# Side-chain replacements in a minibinder against a RelE/ParE family toxin

The target is a bacterial RelE/ParE family toxin from a type II toxin-antitoxin system.

Target sequence: MKIVWTRLALEDLNHAYEYIATNNPDAALDTIERIENAINRLLQYPEMGRLGKVAGTRELVVIDTPFIVPYRVRGDRLEILAVIHGARKWPEGF

Starting binder sequence: MSYSFNLKNLDQEQIDKLLEFADDVVEYLGGDKEKAEKVKQVASDAIEVVKAHGGTSKIARASFLLALAKIMALAGTDDFSFSFTEQ

Predicted starting complex, target first:
């Protein structure tokens, strides 16, 4: 199984970094690492996220960050669909 | 077009893959020189961070990942995809 990042998820990750790094670059790097580490655990436990609001998706809550990662398993691919701040409006679909 | 990177050790192979991806995006942009120049600059900046901090450092890894994201945004298409290995 391999992790596949969508363009929108990578853009979300960059926006999350820039949002934090404005005033605290070290915290921004820590947040990126926490998100990456949480996503990598999905390779061992692909069903650990809760069922997502969009059918066929799950949502990984990233501990000690405000971020949630919608994802989807398709065959041997674990697709990272977005990196969303938990207080923001959810996309209608992916 | 699918690309695979090892973000845990950003050796010369990973640098070469980033440059290949950047070149493919420049070709995809079809003569948009302003975006092409930005793509080249983003790749160059990330490579310099890797060389300055070493390929196993957190800052190099973050800079490399963010470079991929910025180049993807400039490409503006879902025709490129990435996988990352755990090694």
């Amino acid at each position: 199984m391999k992790i596949v990042w969508t363009r929108l998820a990578l853009e979300d990750l960059n926006h999350a970094y820039e949002y934090i790094a404005t005033n605290n670059p070290d915290a921004a790097l820590d947040t990126i690492e926490r998100i990456e580490n949480a996503i990598n655990r999905l390779l061992q436990y692909p069903e650990m996220g809760r069922l997502g609001k969009v059918a066929g998706t799950r949502e990984l809550v990233v501990i000690d960050t405000p971020f949630i990662v919608p994802y989807r398993v398709r065959g041997d691919r674990l697709e990272i669909l977005a990196v969303i701040h938990g207080a923001r409006k959810w996309p209608e679909g992916f | 077009m699918s690309y695979s990177f090892n973000l845990k050790n950003l050796d010369q192979e990973q640098i070469d893959k980033l440059l290949e991806f950047a070149d493919d995006v420049v070709e995809y942009l079809g003569g948009d020189k302003e975006k092409a120049e930005k793509v080249k600059q983003v790749a160059s900046d990330a490579i310099e961070v890797v060389k300055a901090h070493g390929g196993t450092s957190k800052i190099a890894r973050a800079s490399f990942l963010l470079a991929l994201a910025k180049i993807m945004a400039l490409a503006g298409t879902d025709d490129f995809s990435f996988s990352f290995t755990e090694q």

All structures and outcomes here come from computed predictions, not from measurements.

Variant 1. F84I changes a residue in the binder's second strand, where phenylalanine rests against target W5. The calculation strongly favors the replacement over the starting design, and it becomes the current lead. I84 makes a backbone hydrogen bond with target I3, and binder A62 and L65 gain packing contacts, although binder F82 loses its backbone bond to target W5. The smaller, strand-friendly isoleucine may let strand and helix settle together against the target.

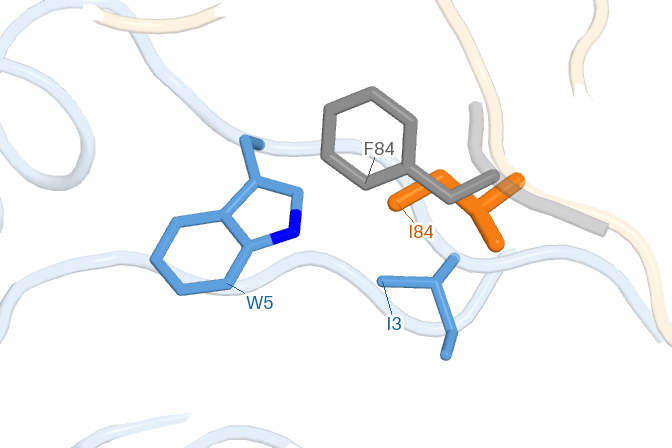
F84I beside target I3 and W5, with the old side chain gray, the new one orange and target residues blue. In every panel, a dashed line is a polar contact in that particular model; the discussion ignores those that don't recur across predictions.

Variant 2. A62F puts an aromatic ring in the binder's third helix, where alanine nestles against target L29, I32 and E33. The variant ranks far lower than the current lead and is dropped. No reliable bound arrangement is predicted, plausibly because the ring is too large for the space between the binder and target helices.

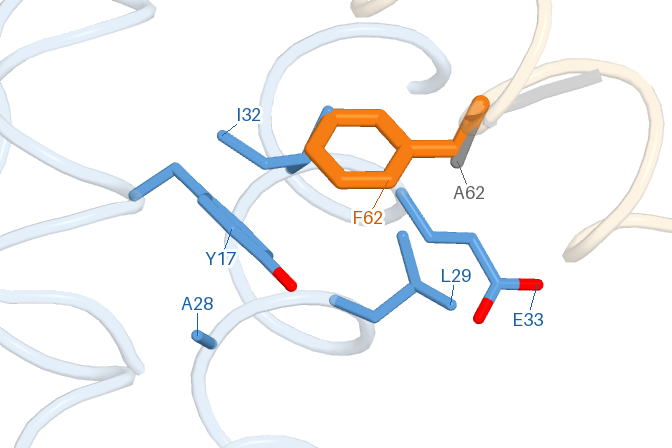
A62F laid onto the earlier design's pose, with target Y17, A28, L29, I32 and E33.

Variant 3. E86N replaces a glutamate near the binder's C-terminus that lies against target L43. This is expected to enhance affinity, and it joins F84I in the current lead. N86 hydrogen-bonds to target N40, and binder T77 gains a backbone hydrogen bond to target R7. A short, neutral amide probably suits this spot because it can both donate and accept hydrogen bonds without bringing negative charge near target E36.

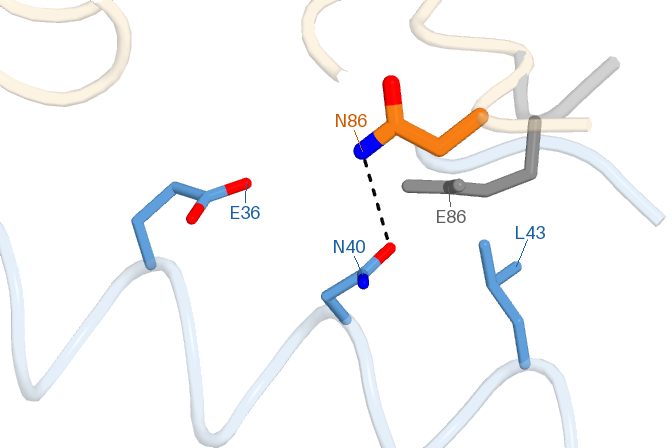
E86N with target E36, N40 and L43.

Variant 4. A62V adds two methyl groups to the binder alanine facing target L29, I32 and E33. It is strongly disfavored by the calculation, so alanine stays. Valine touches the same three residues, and binder K58 and R61 gain salt bridges to target E33, while binder T77 loses its bond to target R7. The extra bulk may shift the helix in a way this particular design accommodates poorly, but the contacts show no clear cause.

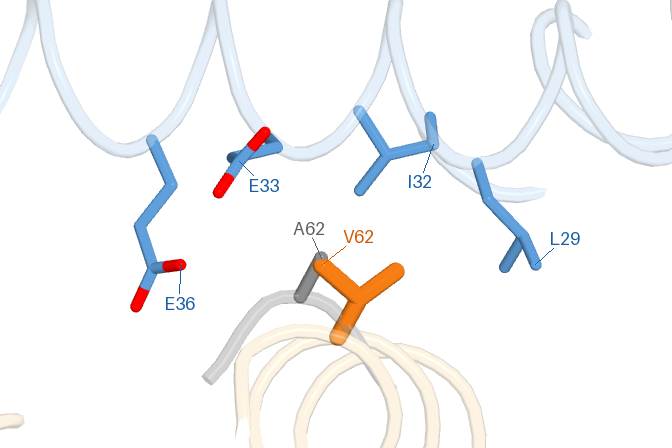
A62V with target L29, I32, E33 and E36.

Variant 5. T77E alters a binder loop residue that makes a backbone hydrogen bond to target R7. The replacement is expected to reduce affinity sharply and is not kept. E77 preserves that bond but forms no salt bridge with the arginine, and binder A69 loses a backbone hydrogen bond to target N14. The size of the penalty is unexplained, though the case shows that neighboring opposite charges need not pair.

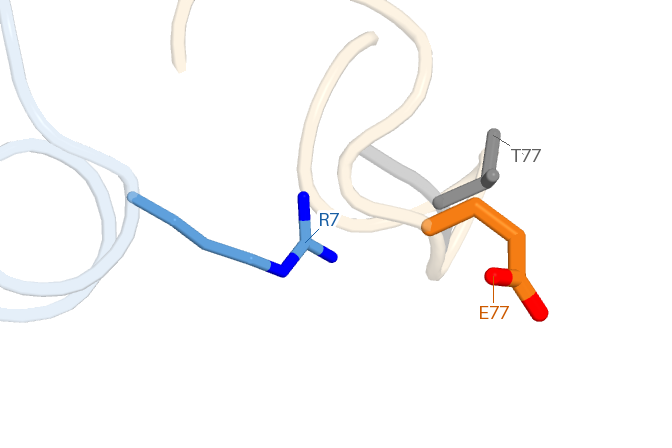
T77E beside target R7.

Variant 6. A62V and A73K both change the binder's third helix, where A62 meets target L29, I32 and E33, and A73 grazes target N14. Together they rank far below the current lead. V62 keeps alanine's partners, and K73 only brushes target N14 and H15. Since A62V alone fares similarly, valine could account for the drop, and the lysine evidently fails to rescue it.

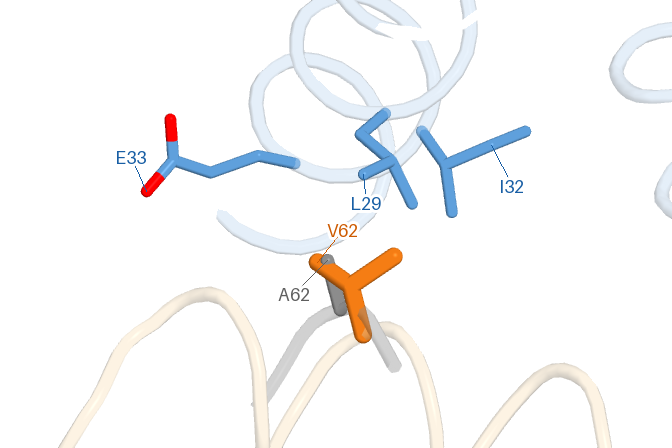
A62V, from the pair with A73K, beside target L29, I32 and E33.

Variant 7. A62V now comes with S83E. Binder A62 sits against target L29, I32 and E33, while S83, in the second strand, touches target K2. The calculation heavily disfavors the pair, and neither is kept. V62 retains its neighbors, and E83 forms a salt bridge with target K2 and contacts V4, but binder L65 loses touch with target W5 and E36. The new charge pair apparently cannot offset the cost of valine here.

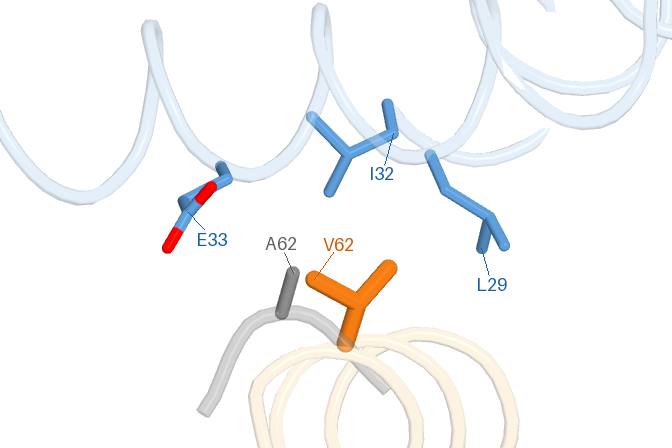
A62V, from the pair with S83E, beside target L29, I32 and E33.

Variant 8. K17S shortens a lysine in the binder's first helix that has no lasting contact with the target. The ranking is essentially unchanged, and the current lead stands. Serine makes no steady contact either, which probably explains the tolerance. The bond from binder T77 to target R7 disappears, suggesting that its loss alone does not explain the earlier A62V results.

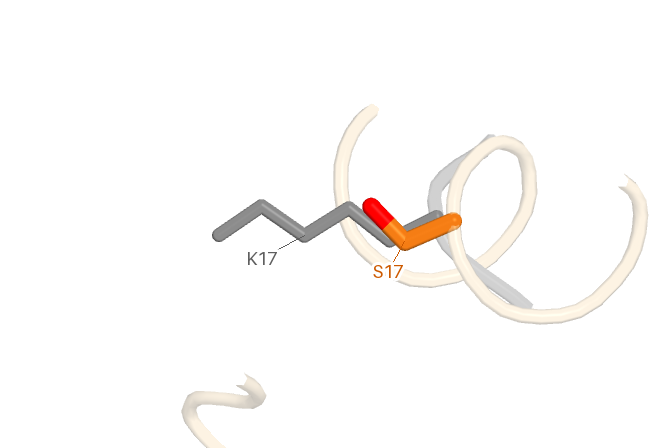
K17S, with no target residue close enough to draw.

Variant 9. L65K introduces a charge in the binder's third helix, where leucine packs against target W5, L13 and E36. A large reduction in affinity is expected, and leucine is retained. The prediction gives no dependable placement for the binder. Although target E36 offers an opposite charge, burying lysine beside the hydrophobic W5 and L13 probably costs more than a salt bridge could repay.

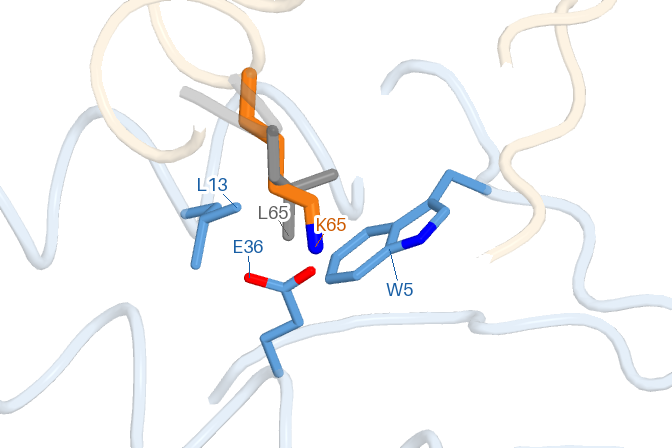
L65K with target W5, L13 and E36.

Variant 10. A62V is combined with F82L. Binder A62 contacts target L29, I32 and E33, and F82, in the second strand, lies against target W5 and L10. This variant ranks higher, and both replacements enter the current lead. L82 keeps the L10 contact and makes a backbone hydrogen bond with W5, while V62 keeps alanine's partners. Binder K58 and R61 gain salt bridges to target D30 and E33, respectively. Comparison with variant 4 shows that F82L makes the difference when valine is present, perhaps because a smaller strand residue lets the binder adjust to a bulkier helix. Whether F82L would help alone is untested.

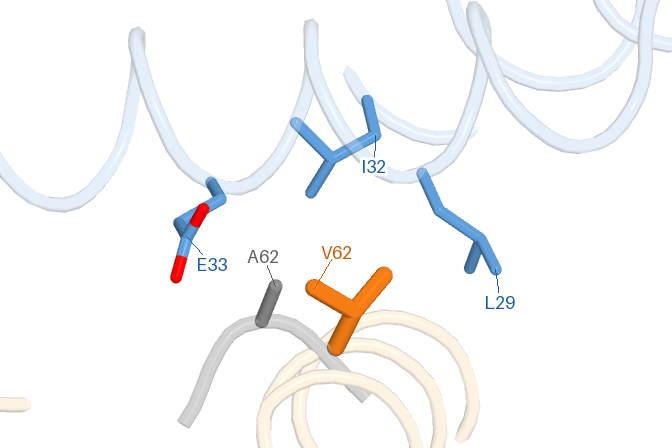
A62V, from the pair with F82L, beside target L29, I32 and E33.

Variant 11. S83Y replaces a binder serine that now hydrogen-bonds to the backbone of target I3. The calculation shows no real preference, so serine stays. Tyrosine lies across target K2 and V4 and hydrogen-bonds to target R77. These contacts may simply compensate for the bond given up, so touching more of the target need not improve a design.

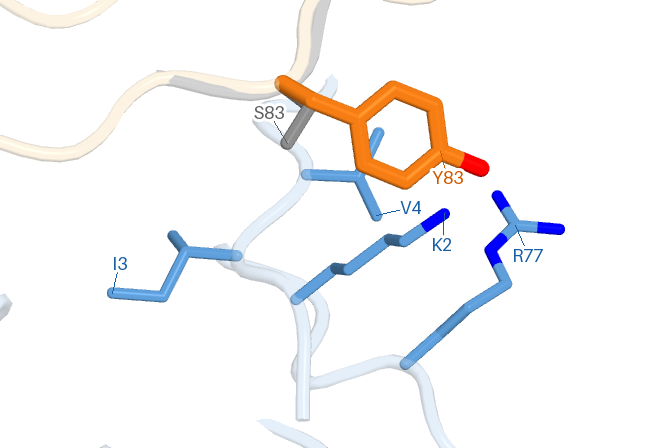
S83Y with target K2, I3, V4 and R77.

Variant 12. L7F and L82Y exchange two binder leucines for aromatics. L7, in a loop, skims target E36, while L82 pairs with the backbone of target W5 and touches L10. The combination is strongly disfavored by the calculation and is set aside. F7 remains peripheral. Y82 contacts W5 and L10 without the backbone bond, and binder K58 and R61 lose their salt bridges. The resemblance to variant 4 suggests that a ring at 82 fits poorly alongside V62, although L7F may contribute.

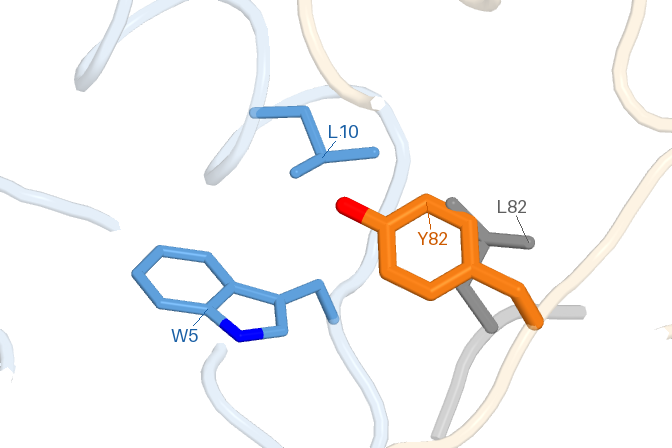
L82Y with target W5 and L10.

Variant 13. L65I reshapes the binder leucine that now rests on target L13 and E36. It ranks about level with the current lead and is not adopted. Isoleucine touches target W5 and L13, and neighboring binder L66 gains contact with target N14. Set against L65K, this suggests that hydrophobic character matters more here than exact branching.

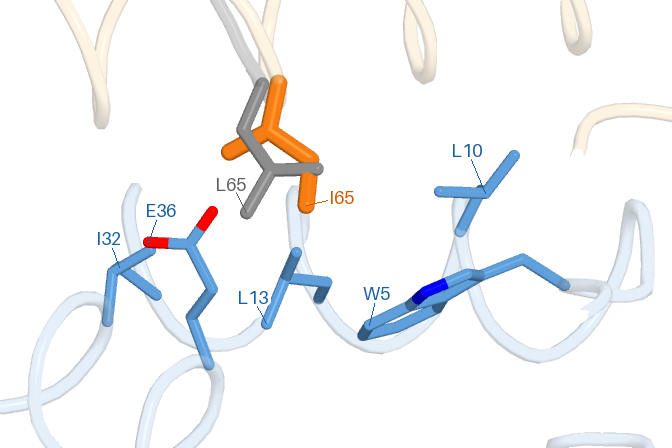
L65I with target W5, L10, L13, I32 and E36.

Variant 14. L65I is paired with S81E. Binder L65 contacts target L13 and E36, while S81, in the second strand, scarcely reaches target V4 and R77. Predicted affinity is about the same, leaving the current lead in place. I65 again meets W5 and L13, and E81 leans on V4 and forms a salt bridge with R77. That bridge brings no evident gain, possibly because water competes well for both charges.

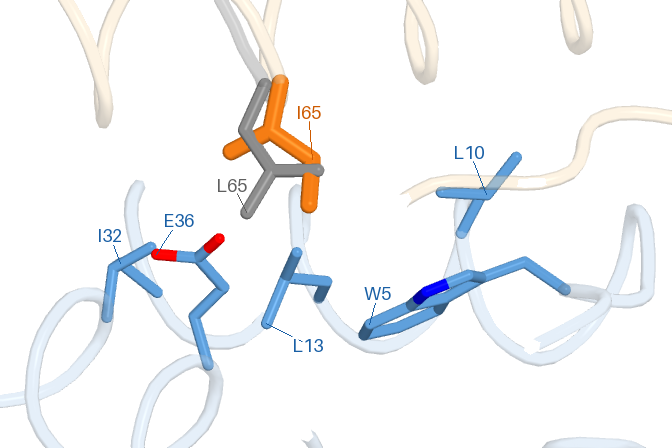
L65I, from the pair with S81E, beside target W5, L10, L13, I32 and E36.

Variant 15. L65V removes a carbon from the binder side chain lying against target L13 and E36. The ranking hardly moves, and leucine remains. Valine reaches both partners, while binder L66 gains contact with target N14 and binder V62 loses contact with target E33. The site appears to accept a somewhat smaller side chain that is still nonpolar.

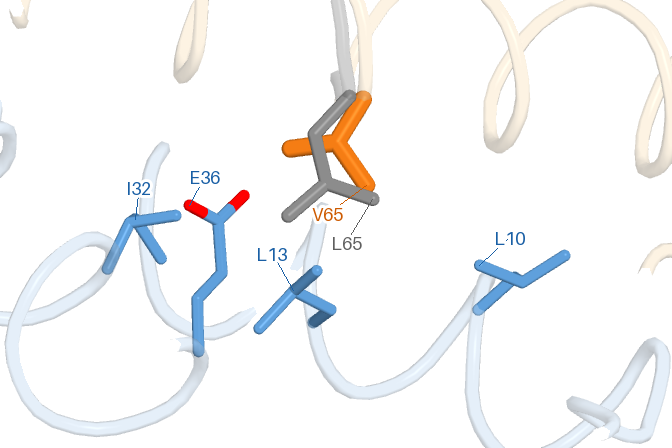
L65V with target L10, L13, I32 and E36.

Variant 16. K58E reverses a charge in the binder's third helix, and I84F restores the starting strand residue. K58 forms a salt bridge with target D30 and touches E33, while I84 bonds to the backbone of target I3 and rests on W5. The pair is expected to reduce affinity greatly and is discarded. E58 loses the salt bridge and sits near the like-charged E33. F84 keeps both of isoleucine's contacts, but binder S83 and N86 lose hydrogen bonds to the target. Repulsion and strand crowding are both plausible, and this variant cannot separate them.

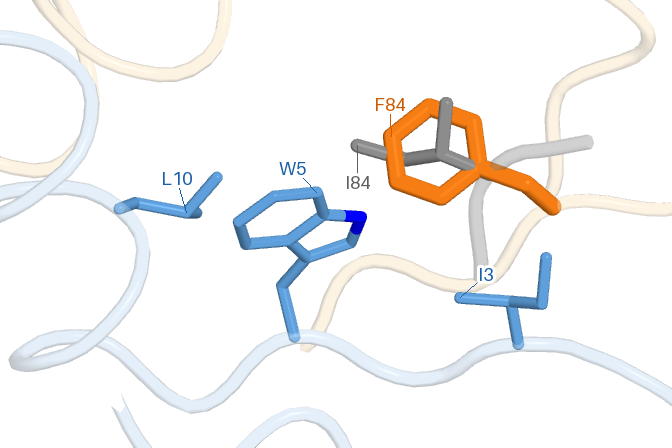
I84F with target I3, W5 and L10.

Variant 17. A73N places an amide in the binder's third helix, where alanine now touches target E11. The calculation neither favors nor disfavors it, and alanine is kept. Asparagine maintains the E11 contact, while binder K70 loses touch with target N14. The position probably lies near the rim of the interface, with room for a modest polar group.

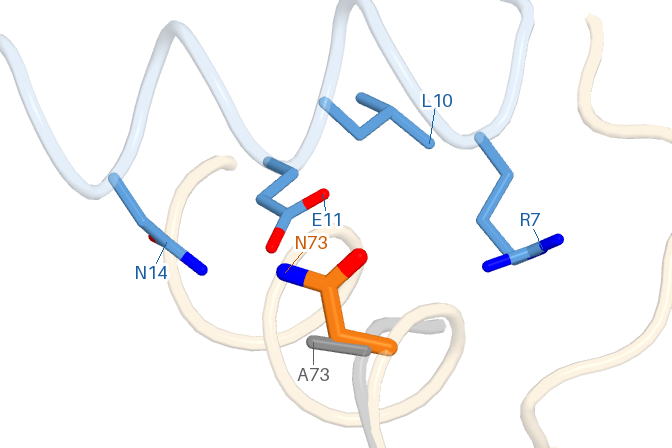
A73N with target R7, L10, E11 and N14.

Variant 18. T77D and N86L change two binder loop residues. T77 only lightly touches target R7, whereas N86 contacts target E36 and N40, hydrogen-bonds to N37 and makes a backbone hydrogen bond to N40. The variant ranks far lower, so the current lead holds. D77 forms no salt bridge with R7. L86 keeps the packing and the backbone bond, but its side chain cannot hydrogen-bond to N37. Either replacement could be responsible, especially as another acid at 77 is strongly disfavored in variant 5.

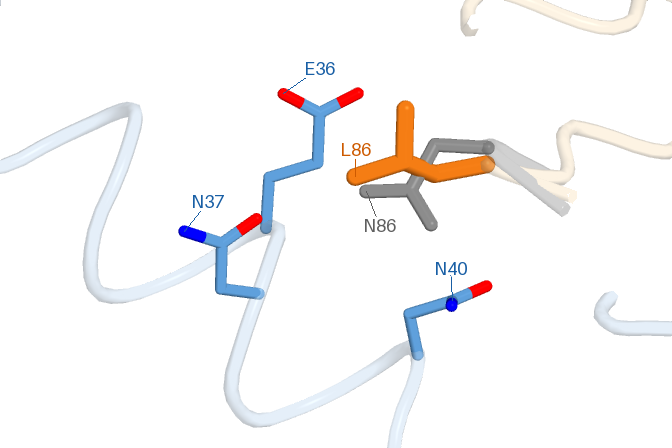
N86L with target E36, N37 and N40.

The best design overall is variant 10, which carries A62V, F82L, F84I and E86N. It ranks far higher than the start, and its interface is predicted with confidence.

Final binder sequence: MSYSFNLKNLDQEQIDKLLEFADDVVEYLGGDKEKAEKVKQVASDAIEVVKAHGGTSKIARVSFLLALAKIMALAGTDDFSLSITNQ

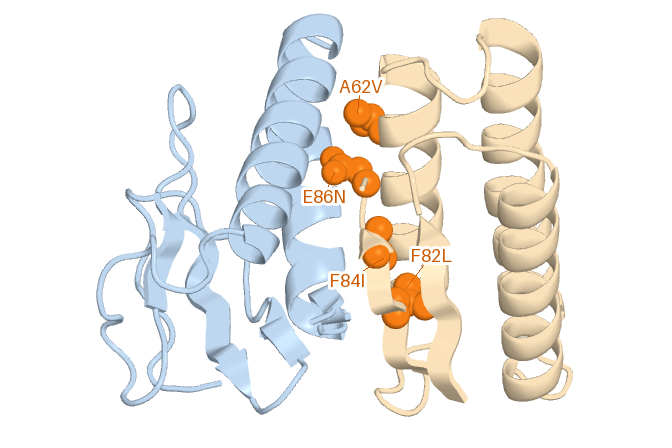
The final complex, with the target pale blue, the binder pale orange and side chains that differ from the start as orange spheres.

The predictions favor a binder that pairs a strand with the target backbone at I3 and W5 and lays a helix against the target's helices. On that strand, they prefer aliphatic side chains to rings: isoleucine at 84 and, at least alongside V62, leucine at 82. Just beyond it, binder position 86 is best served by a neutral amide facing target N37 and N40.

On the binder helix, the calculation favors a small residue at 62, with valine accepted only in company with L82. Position 65 takes leucine, isoleucine or valine against target L13. Positive charges at binder 58 and 61 complement target D30 and E33, and binder D78 pairs with target R7, though none of these is tested alone.

The predictions argue against phenylalanine at binder 62, lysine at 65 and glutamate at 77, and less certainly against a negative charge at 58. Extra side-chain contacts from binder 81 and 83 bring no clear computed benefit, so the joint fit of helix and strand appears to matter more.